Mutations in a minibinder against the ankyrin repeat protein BDA1

Target, ankyrin repeat-containing protein BDA1 from rosids: MEMLRLKPSFVRKLNPNGLSPIHVALLNRKTQVVRWLLKVDGDLVRVKGREGMTPLHDAAATKDHLDLLDDFLKVCPDSIEDVTIRNETALHVAVKCRKLEAFKRLVKWLQQNKSKNTMLWKRKILNWKNEGGNTVLHVAVSTNQPDASSILFSIIY

Starting binder, 66 residues: SSNLSKEGQEKLAKVEKLIEESDFEEKFVEILLKIADIVEINSDLSEEEQEELYDEAFEVILKRMN

A model of the two together, with the target as the first chain:
Amino acid sequence: MEMLRLKPSFVRKLNPNGLSPIHVALLNRKTQVVRWLLKVDGDLVRVKGREGMTPLHDAAATKDHLDLLDDFLKVCPDSIEDVTIRNETALHVAVKCRKLEAFKRLVKWLQQNKSKNTMLWKRKILNWKNEGGNTVLHVAVSTNQPDASSILFSIIY
Amino acid sequence: SSNLSKEGQEKLAKVEKLIEESDFEEKFVEILLKIADIVEINSDLSEEEQEELYDEAFEVILKRMN
């Protein structure tokens, strides 16, 4: 069976609001369109839209796309490294937006992923400092999120 | 196709017509969103048949682009 590929200009073009096709599909909650775009090109999880937000960041910011978080990381694990224009990882975004379930999914993935990069990602991501110089743990503690803080303490120590 | 219910076949025909009549390069995302609306709005289809309908609709897109 031959895999047919769409031209990059179709699937990566930003609209006037700074959104690519996958960002627009996410915004409109069209989950099956998102999944189809990932079948076309899994690297679409790394496309930066408005404010440097990737699809992984957008999914981390809301409760509406929890299942898509797993799909994104399955097809494009490298997206865990992506940061916004404010140097925010998807973990920072999940904590900042107070999305505990998204946060738990991301942490579970970091702990259970058997990629050869897993140990480097865990250490790099958990130590990453956003624009304000804050790690994810700093954000969770400073914003009084005890569940996220407890989870992060158990991983780090 | 032969695995779709009558409703599924009618929706697929609407998708095929939409894709045929559209300026696909200029309205790619709009076409995708309209396909989703055709499949999901006022649908008695099970989630499984909706997935099958999506797969068939997207194959029509892939054929058009080659």
């Amino acid at each position: 069976m031959e895999m047919l590929r769409l031209k990059p200009s179709f699937v990566r073009k930003l609209n006037p609001n700074g959104l690519s096709p996958i960002h627009v599909a996410l915004l409109n909650r069209k989950t099956q369109v998102v999944r189809w775009l990932l079948k076309v090109d899994g690297d679409l999880v790394r496309v930066k839209g408005r404010e440097g937000m990737t699809p992984l960041h957008d999914a981390a910011a809301t409760k509406d796309h929890l299942d898509l978080l797993d799909d994104f990381l399955k097809v494009c694990p490298d997206s865990i490294e992506d940061v916004t224009i404010r140097n925010e990882t998807a973990l920072h975004v999940a904590v900042k937006c107070r999305k505990l379930e998204a946060f738990k999914r991301l942490v579970k993935w970091l702990q259970q992923n058997k990629s050869k990069n897993t140990m480097l990602w865990k250490r790099k991501i958990l130590n990453w400092k956003n624009e304000g110089g804050n790690t994810v743990l700093h954000v969770a503690v400073s914003t009084n999120q005890p569940d996220a803080s407890s989870i992060l303490f158990s991983i780090i120590y | 196709s032969s695995n779709l219910s009558k409703e599924g076949q009618e929706k697929l025909a609407k998708v095929e017509k939409l894709i045929e009549e559209s300026d696909f390069e200029e309205k790619f995302v709009e076409i995708l969103l309209k396909i989703a609306d055709i499949v999901e709005i006022n649908s008695d289809l099970s989630e499984e048949e909706q997935e099958e309908l999506y797969d068939e609709a997207f194959e029509v897109i892939l054929k058009r682009m080659n």

The site was a largely hydrophobic patch formed by target Phe10, Val11, Pro21, Val24, Val33, Trp36 and Leu37, flanked by the charged Lys30 and Lys39. The binder covered it with its second and third helices. All structures and binding effects described here were computed, and none was measured. Each variant was built on the working design, the best one so far, and compared with it.

The first mutation, p.Asp55Glu, lengthened a helix 3 aspartate that formed a salt bridge with target Lys39. The result was a predicted gain, and the variant became the working design. Glu55 kept no steady contact, but binder Leu32 now reached target Leu37, and binder Met65 reached target Trp36. This added packing may have outweighed the salt bridge.

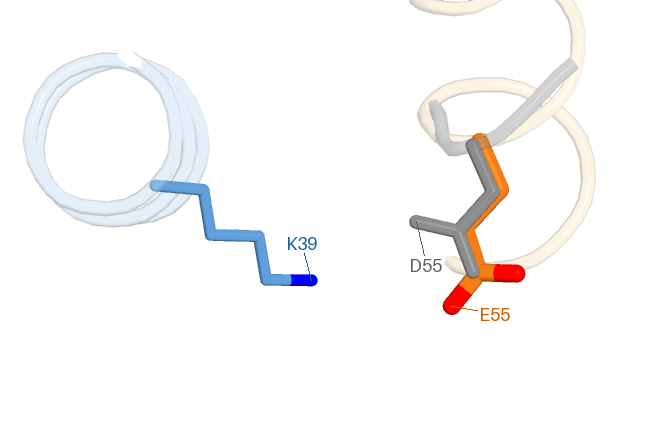
The p.Asp55Glu site near target Lys39, with the old side chain gray, the new one orange and target residues blue. Throughout, dashed lines are the polar contacts of just the one model drawn; some don't hold up in repeat predictions, and the text doesn't count them.

In p.Leu62Lys, lysine replaced a helix 3 leucine resting against target Trp36. Predicted binding was weaker. The lysine only grazed Trp36, and binder Leu32 lost target Leu37. In this pose, a charged side chain probably covered the indole ring less well.

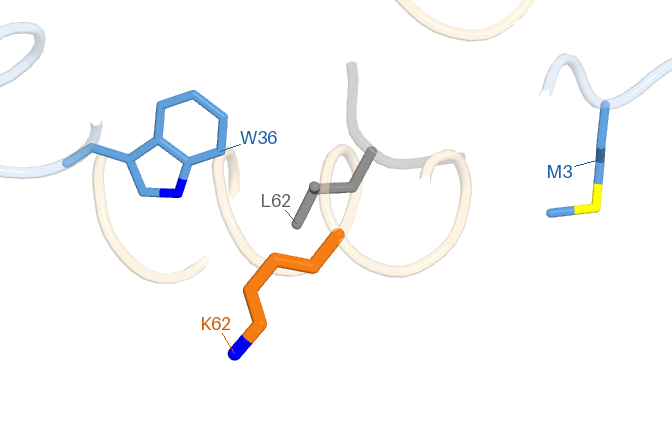
The p.Leu62Lys site with target Met3 and Trp36.

The helix 2 mutation p.Phe28Met removed a ring nestled among target Phe10, Val11, Pro21, Trp36 and Leu37. It brought a large predicted loss. The binder could not be placed with confidence, so no contacts could be read, but flexible methionine may have filled the pocket poorly.

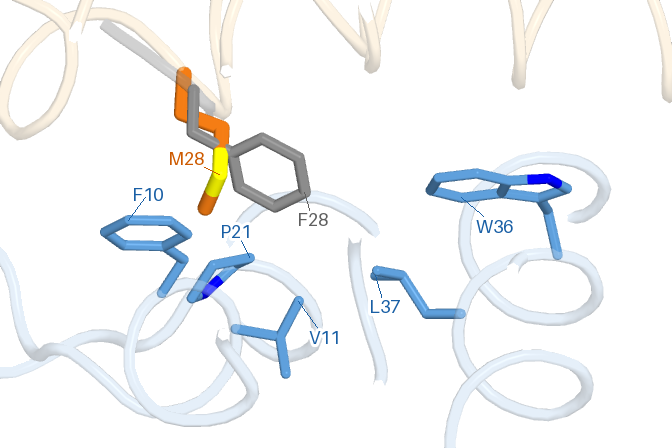
The p.Phe28Met site among target Phe10, Val11, Pro21, Trp36 and Leu37.

Near the end of helix 3, p.Met65Arg replaced a methionine touching target Pro8, Phe10 and Trp36. By the model, this variant was far less likely to bind. Arg65 kept only Phe10, the pose shifted, and binder Ile61 and Leu62 left target Trp36. A new salt bridge from binder Glu51 to target Lys39 apparently could not repay the lost nonpolar packing.

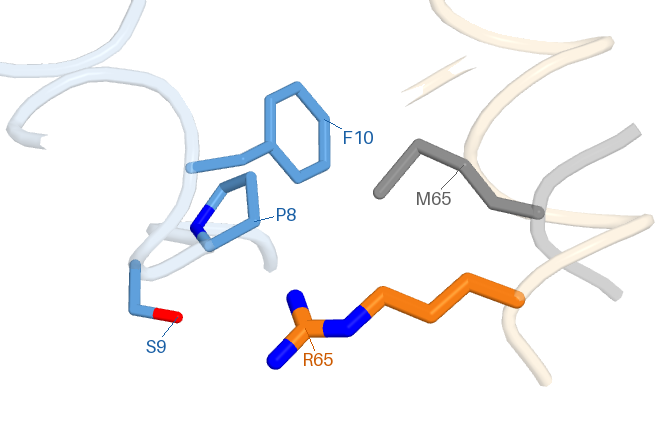
The p.Met65Arg site with target Pro8, Ser9 and Phe10, the earlier binder overlaid on the variant's pose.

The variant p.Leu33Met/p.Glu51Asp/p.Phe58Tyr altered a leucine against target Asn28, a glutamate skimming target Gln32, and a phenylalanine on target Gln32, Val33 and Trp36. Predicted binding was much weaker. In a shifted pose, Met33 added target Lys30, Asp51 stayed marginal, and Tyr58 met target Leu6, Trp36 and Val40. Binder Tyr54 gained target Trp36, but binder Phe28, Leu62 and Met65 all lost it. That may explain the result, though no single mutation could be blamed.

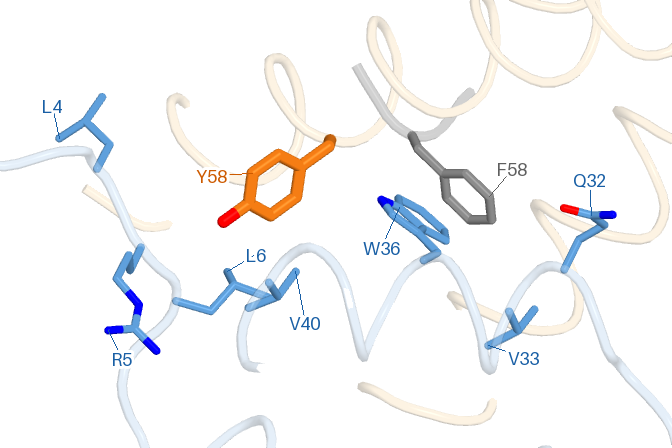
The p.Phe58Tyr site with target residues including Leu6, Gln32, Val33, Trp36 and Val40.

With p.Phe28Ala, the ring in the pocket between target Phe10 and Leu37 was cut to a methyl group. The predicted loss was large. Ala28 reached only target Phe10, and the packing gained with Glu55 disappeared. Together with the methionine result, this suggested that the pocket needed both the bulk and the shape of a ring.

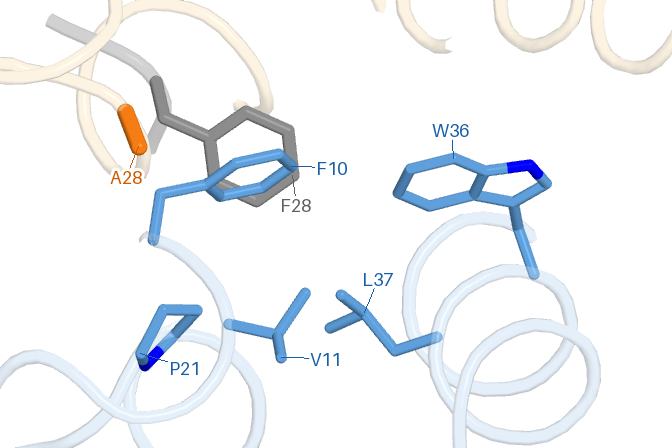
The p.Phe28Ala site among target Phe10, Val11, Pro21, Trp36 and Leu37.

The mutation p.Glu59Arg reversed the charge of a helix 3 residue with no lasting target contact. Modelled binding weakened. Arg59 also stayed clear of the target, yet binder Leu32 lost target Leu37 and binder Met65 lost target Trp36. The effect was presumably indirect.

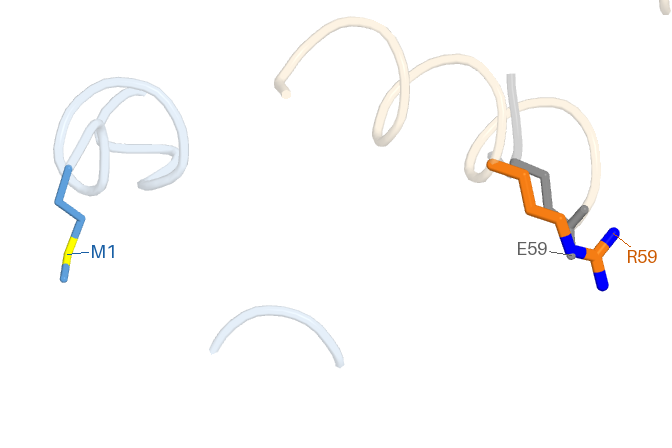
The p.Glu59Arg site with target Met1.

Next, p.Glu25Ile/p.Leu32Ile/p.Phe58Trp changed a loop glutamate on target Phe10, a helix 2 leucine on target Val33, Trp36 and Leu37, and the ring on target Gln32, Val33 and Trp36. The model rated it far less likely to bind. No reliable pose emerged. A beta-branched residue in the helix or a larger ring could have disturbed the fit, but the cause remained unresolved.

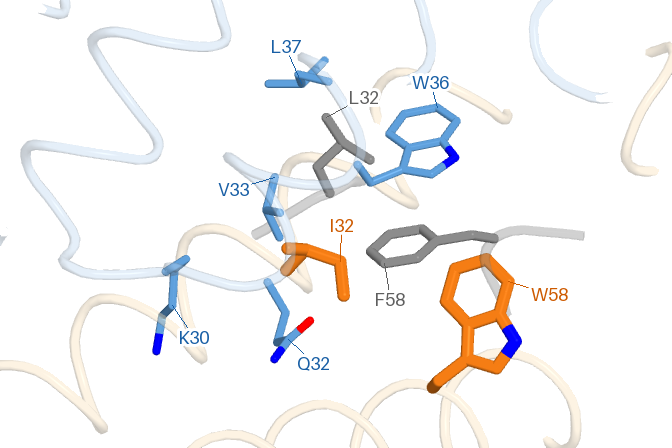
The p.Phe58Trp/p.Leu32Ile sites overlaid on the earlier pose, with target Lys30, Gln32, Val33, Trp36 and Leu37.

The combination p.Phe28Met/p.Leu32Ile/p.Met65Arg replaced three nonpolar residues that all touched target Trp36. A large predicted loss followed. The binder sat differently, with Met28 on target Leu14, Asn15, Ser20, Pro21 and Val24, Ile32 on target Pro21, Val24 and Ala25, and Arg65 free. Met28 and Arg65 had each been costly alone, so little could be inferred about Ile32.

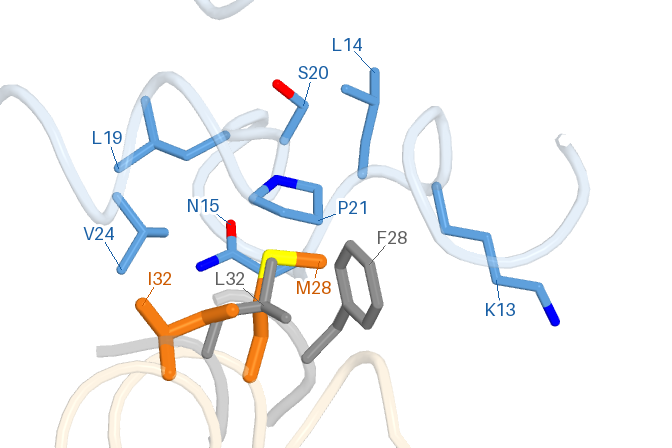
The p.Phe28Met/p.Leu32Ile sites near target Leu14, Asn15, Ser20, Pro21 and Val24, the earlier binder overlaid on the variant's pose.

In helix 3, p.Ala57Val enlarged an alanine that had no steady target contact. Predicted binding was stronger, and Val57 joined Glu55 in the working design. The valine met target Trp36 and the pose shifted. Binder Ile35 also reached that ring while binder Phe28 and Leu32 left it. Binder Phe58 gained target Lys39 and Val40, and binder Ala36 lost target Lys30. The extra nonpolar bulk probably favored a better seating around the tryptophan.

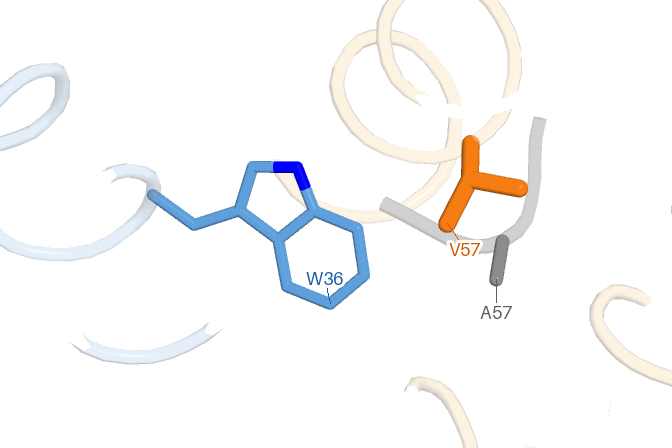
The p.Ala57Val site with target Trp36.

The variant p.Ile35Ala/p.Ala36Gln/p.Leu62Lys changed a helix 2 isoleucine on target Trp36, an alanine brushing target Val33 and Trp36, and a leucine that by now lay against target Leu4. It gave a predicted gain, and all three mutations were carried forward. Ala35 still touched target Trp36. Gln36 lay along target Lys30, Gln32, Val33 and Trp36 and hydrogen-bonded to the backbone of Gln32 and Val33. Its amide was a plausible source of the gain, although it was not tested alone. Lys62 made no steady contact, and was perhaps tolerated because that position no longer covered the tryptophan.

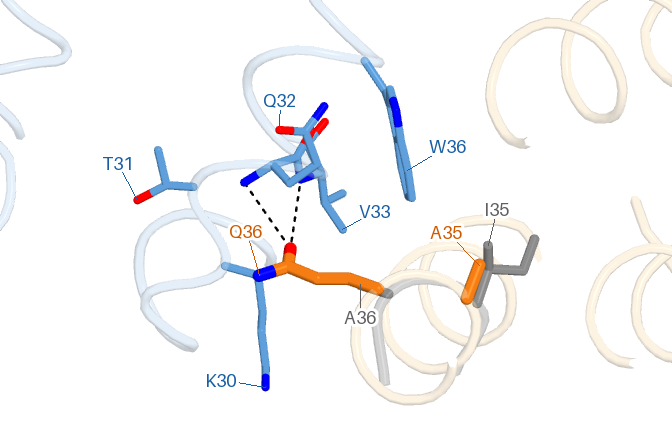
The p.Ala36Gln/p.Ile35Ala sites with target Lys30, Thr31, Gln32, Val33 and Trp36.

In the loop before helix 2, p.Glu25Pro replaced the glutamate lying on target Phe10. This variant was less likely to bind, by the model. Pro25 kept the contact, and binder Phe28 and Met65 gained target Leu6. However, binder Phe24 and Met65 lost target Phe10, and Met65 also lost target Pro8. The substitution may have reshaped the loop enough to loosen nearby packing.

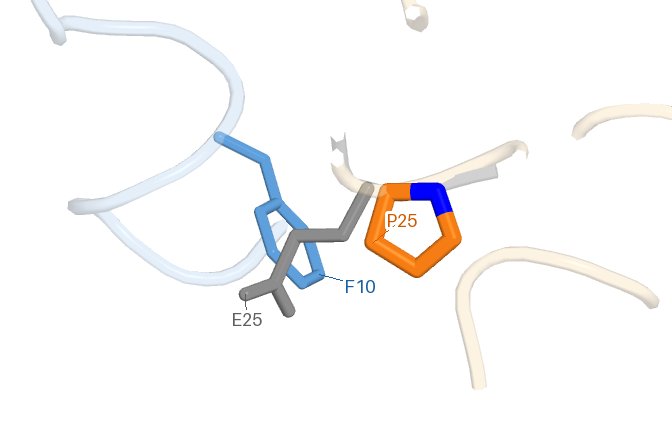
The p.Glu25Pro site with target Phe10.

The variant p.Phe28Met/p.Gln36Tyr/p.Met65Arg exchanged the pocket ring, the glutamine bonded to the target backbone, and the methionine on target Pro8, Phe10 and Val40. Computed binding was far weaker. Met28 retained only target Val11, and Tyr36 lost both the hydrogen bonds and target Trp36. Arg65 touched only target Val40, bonding to its backbone. Several anchors probably suffered together, leaving the tyrosine's own effect unknown.

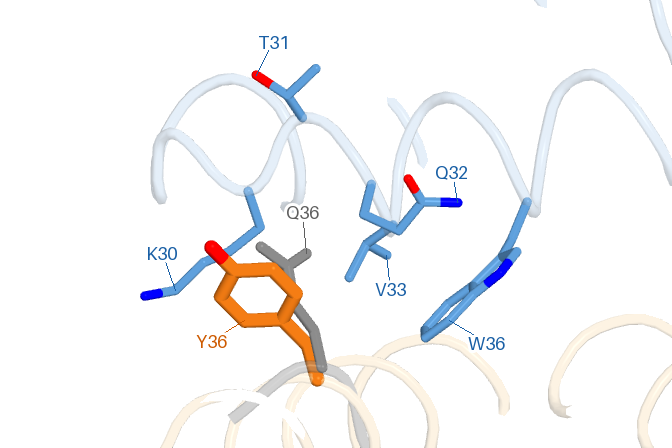
The p.Gln36Tyr site with target Lys30, Thr31, Gln32, Val33 and Trp36.

With p.Ala35Trp, a bulky ring replaced the methyl group facing target Trp36. The outcome was a large predicted loss. The new ring lay on target Gln32 and Val33 instead, while target Trp36 lost its packing with binder Gln36 and its backbone hydrogen bond with binder Tyr54. There was probably too little room for an indole.

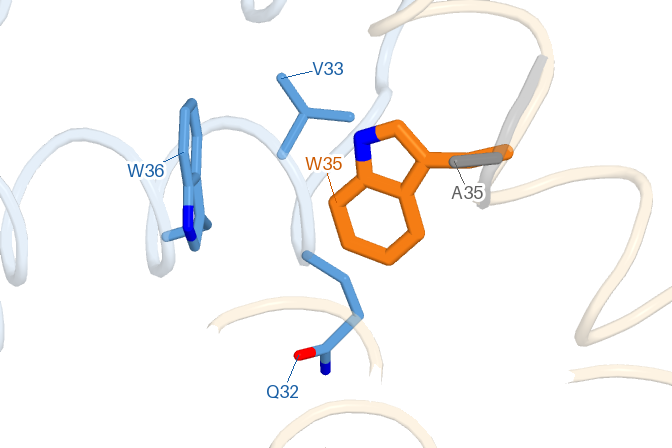
The p.Ala35Trp site with target Gln32, Val33 and Trp36.

The mutation p.Leu32Met swapped a leucine on target Val33 and Leu37 for an unbranched side chain. Predicted binding was essentially unchanged, and the working design kept leucine. Met32 held both contacts and added target Trp36, while binder Met65 lost target Pro8. Either nonpolar residue seemed to suit this spot.

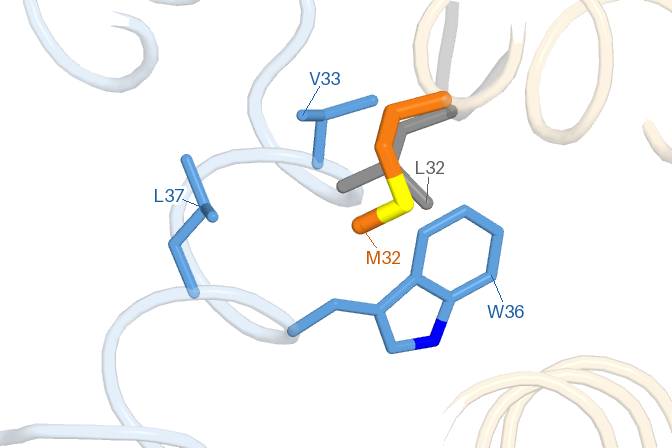
The p.Leu32Met site with target Val33, Trp36 and Leu37.

In p.Glu25Leu, the loop glutamate on target Phe10 became hydrophobic. Predicted binding fell sharply. Leu25 still touched Phe10, but binder Phe24 lost it and binder Met65 lost target Pro8. As with proline, neighboring packing seemed to suffer, though the contacts did not explain so large a loss.

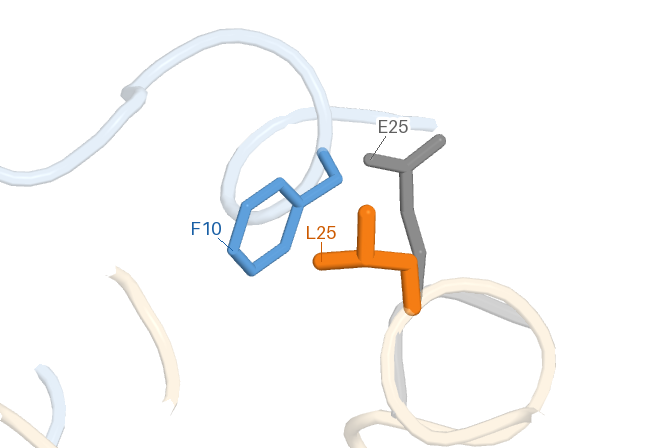
The p.Glu25Leu site with target Phe10.

The best design overall was p.Ile35Ala/p.Ala36Gln/p.Asp55Glu/p.Ala57Val/p.Leu62Lys, with a confidently modelled interface and far stronger predicted binding than the start.

Its sequence: SSNLSKEGQEKLAKVEKLIEESDFEEKFVEILLKAQDIVEINSDLSEEEQEELYEEVFEVIKKRMN

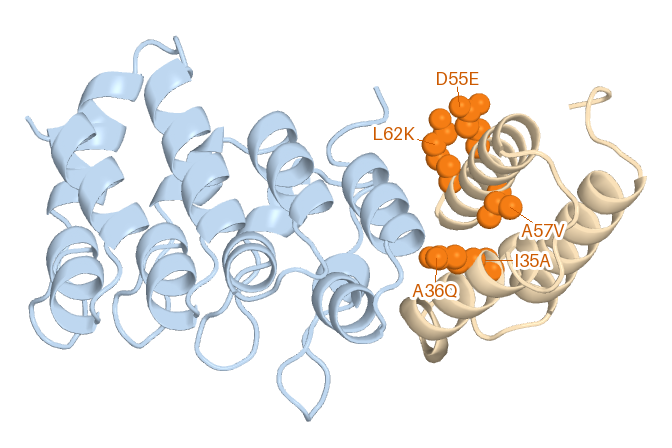
The whole final complex, with the target pale blue, the binder pale orange and side chains that differ from the start as orange spheres.

The predictions favored a binder with a hydrophobic core at the interface: Phe28 in the pocket of target Phe10, Val11, Pro21 and Leu37, leucine or methionine at position 32, and Met65 across target Pro8, Phe10 and Val40. They also favored enclosing target Trp36 with binder Ala35, Val57, Phe58 and Ile61. At the polar edge, the best model had binder Gln36 bonded to the target backbone and binder Asp37 paired with target Lys30, whereas a salt bridge to target Lys39 was dispensable. Glutamate was preferred over the alternatives tried at binder positions 25, 55 and 59. By the model, the changes to avoid in the binder were removing the ring at 28, placing arginine at 59 or 65, crowding 35 with tryptophan, and putting proline or leucine at 25.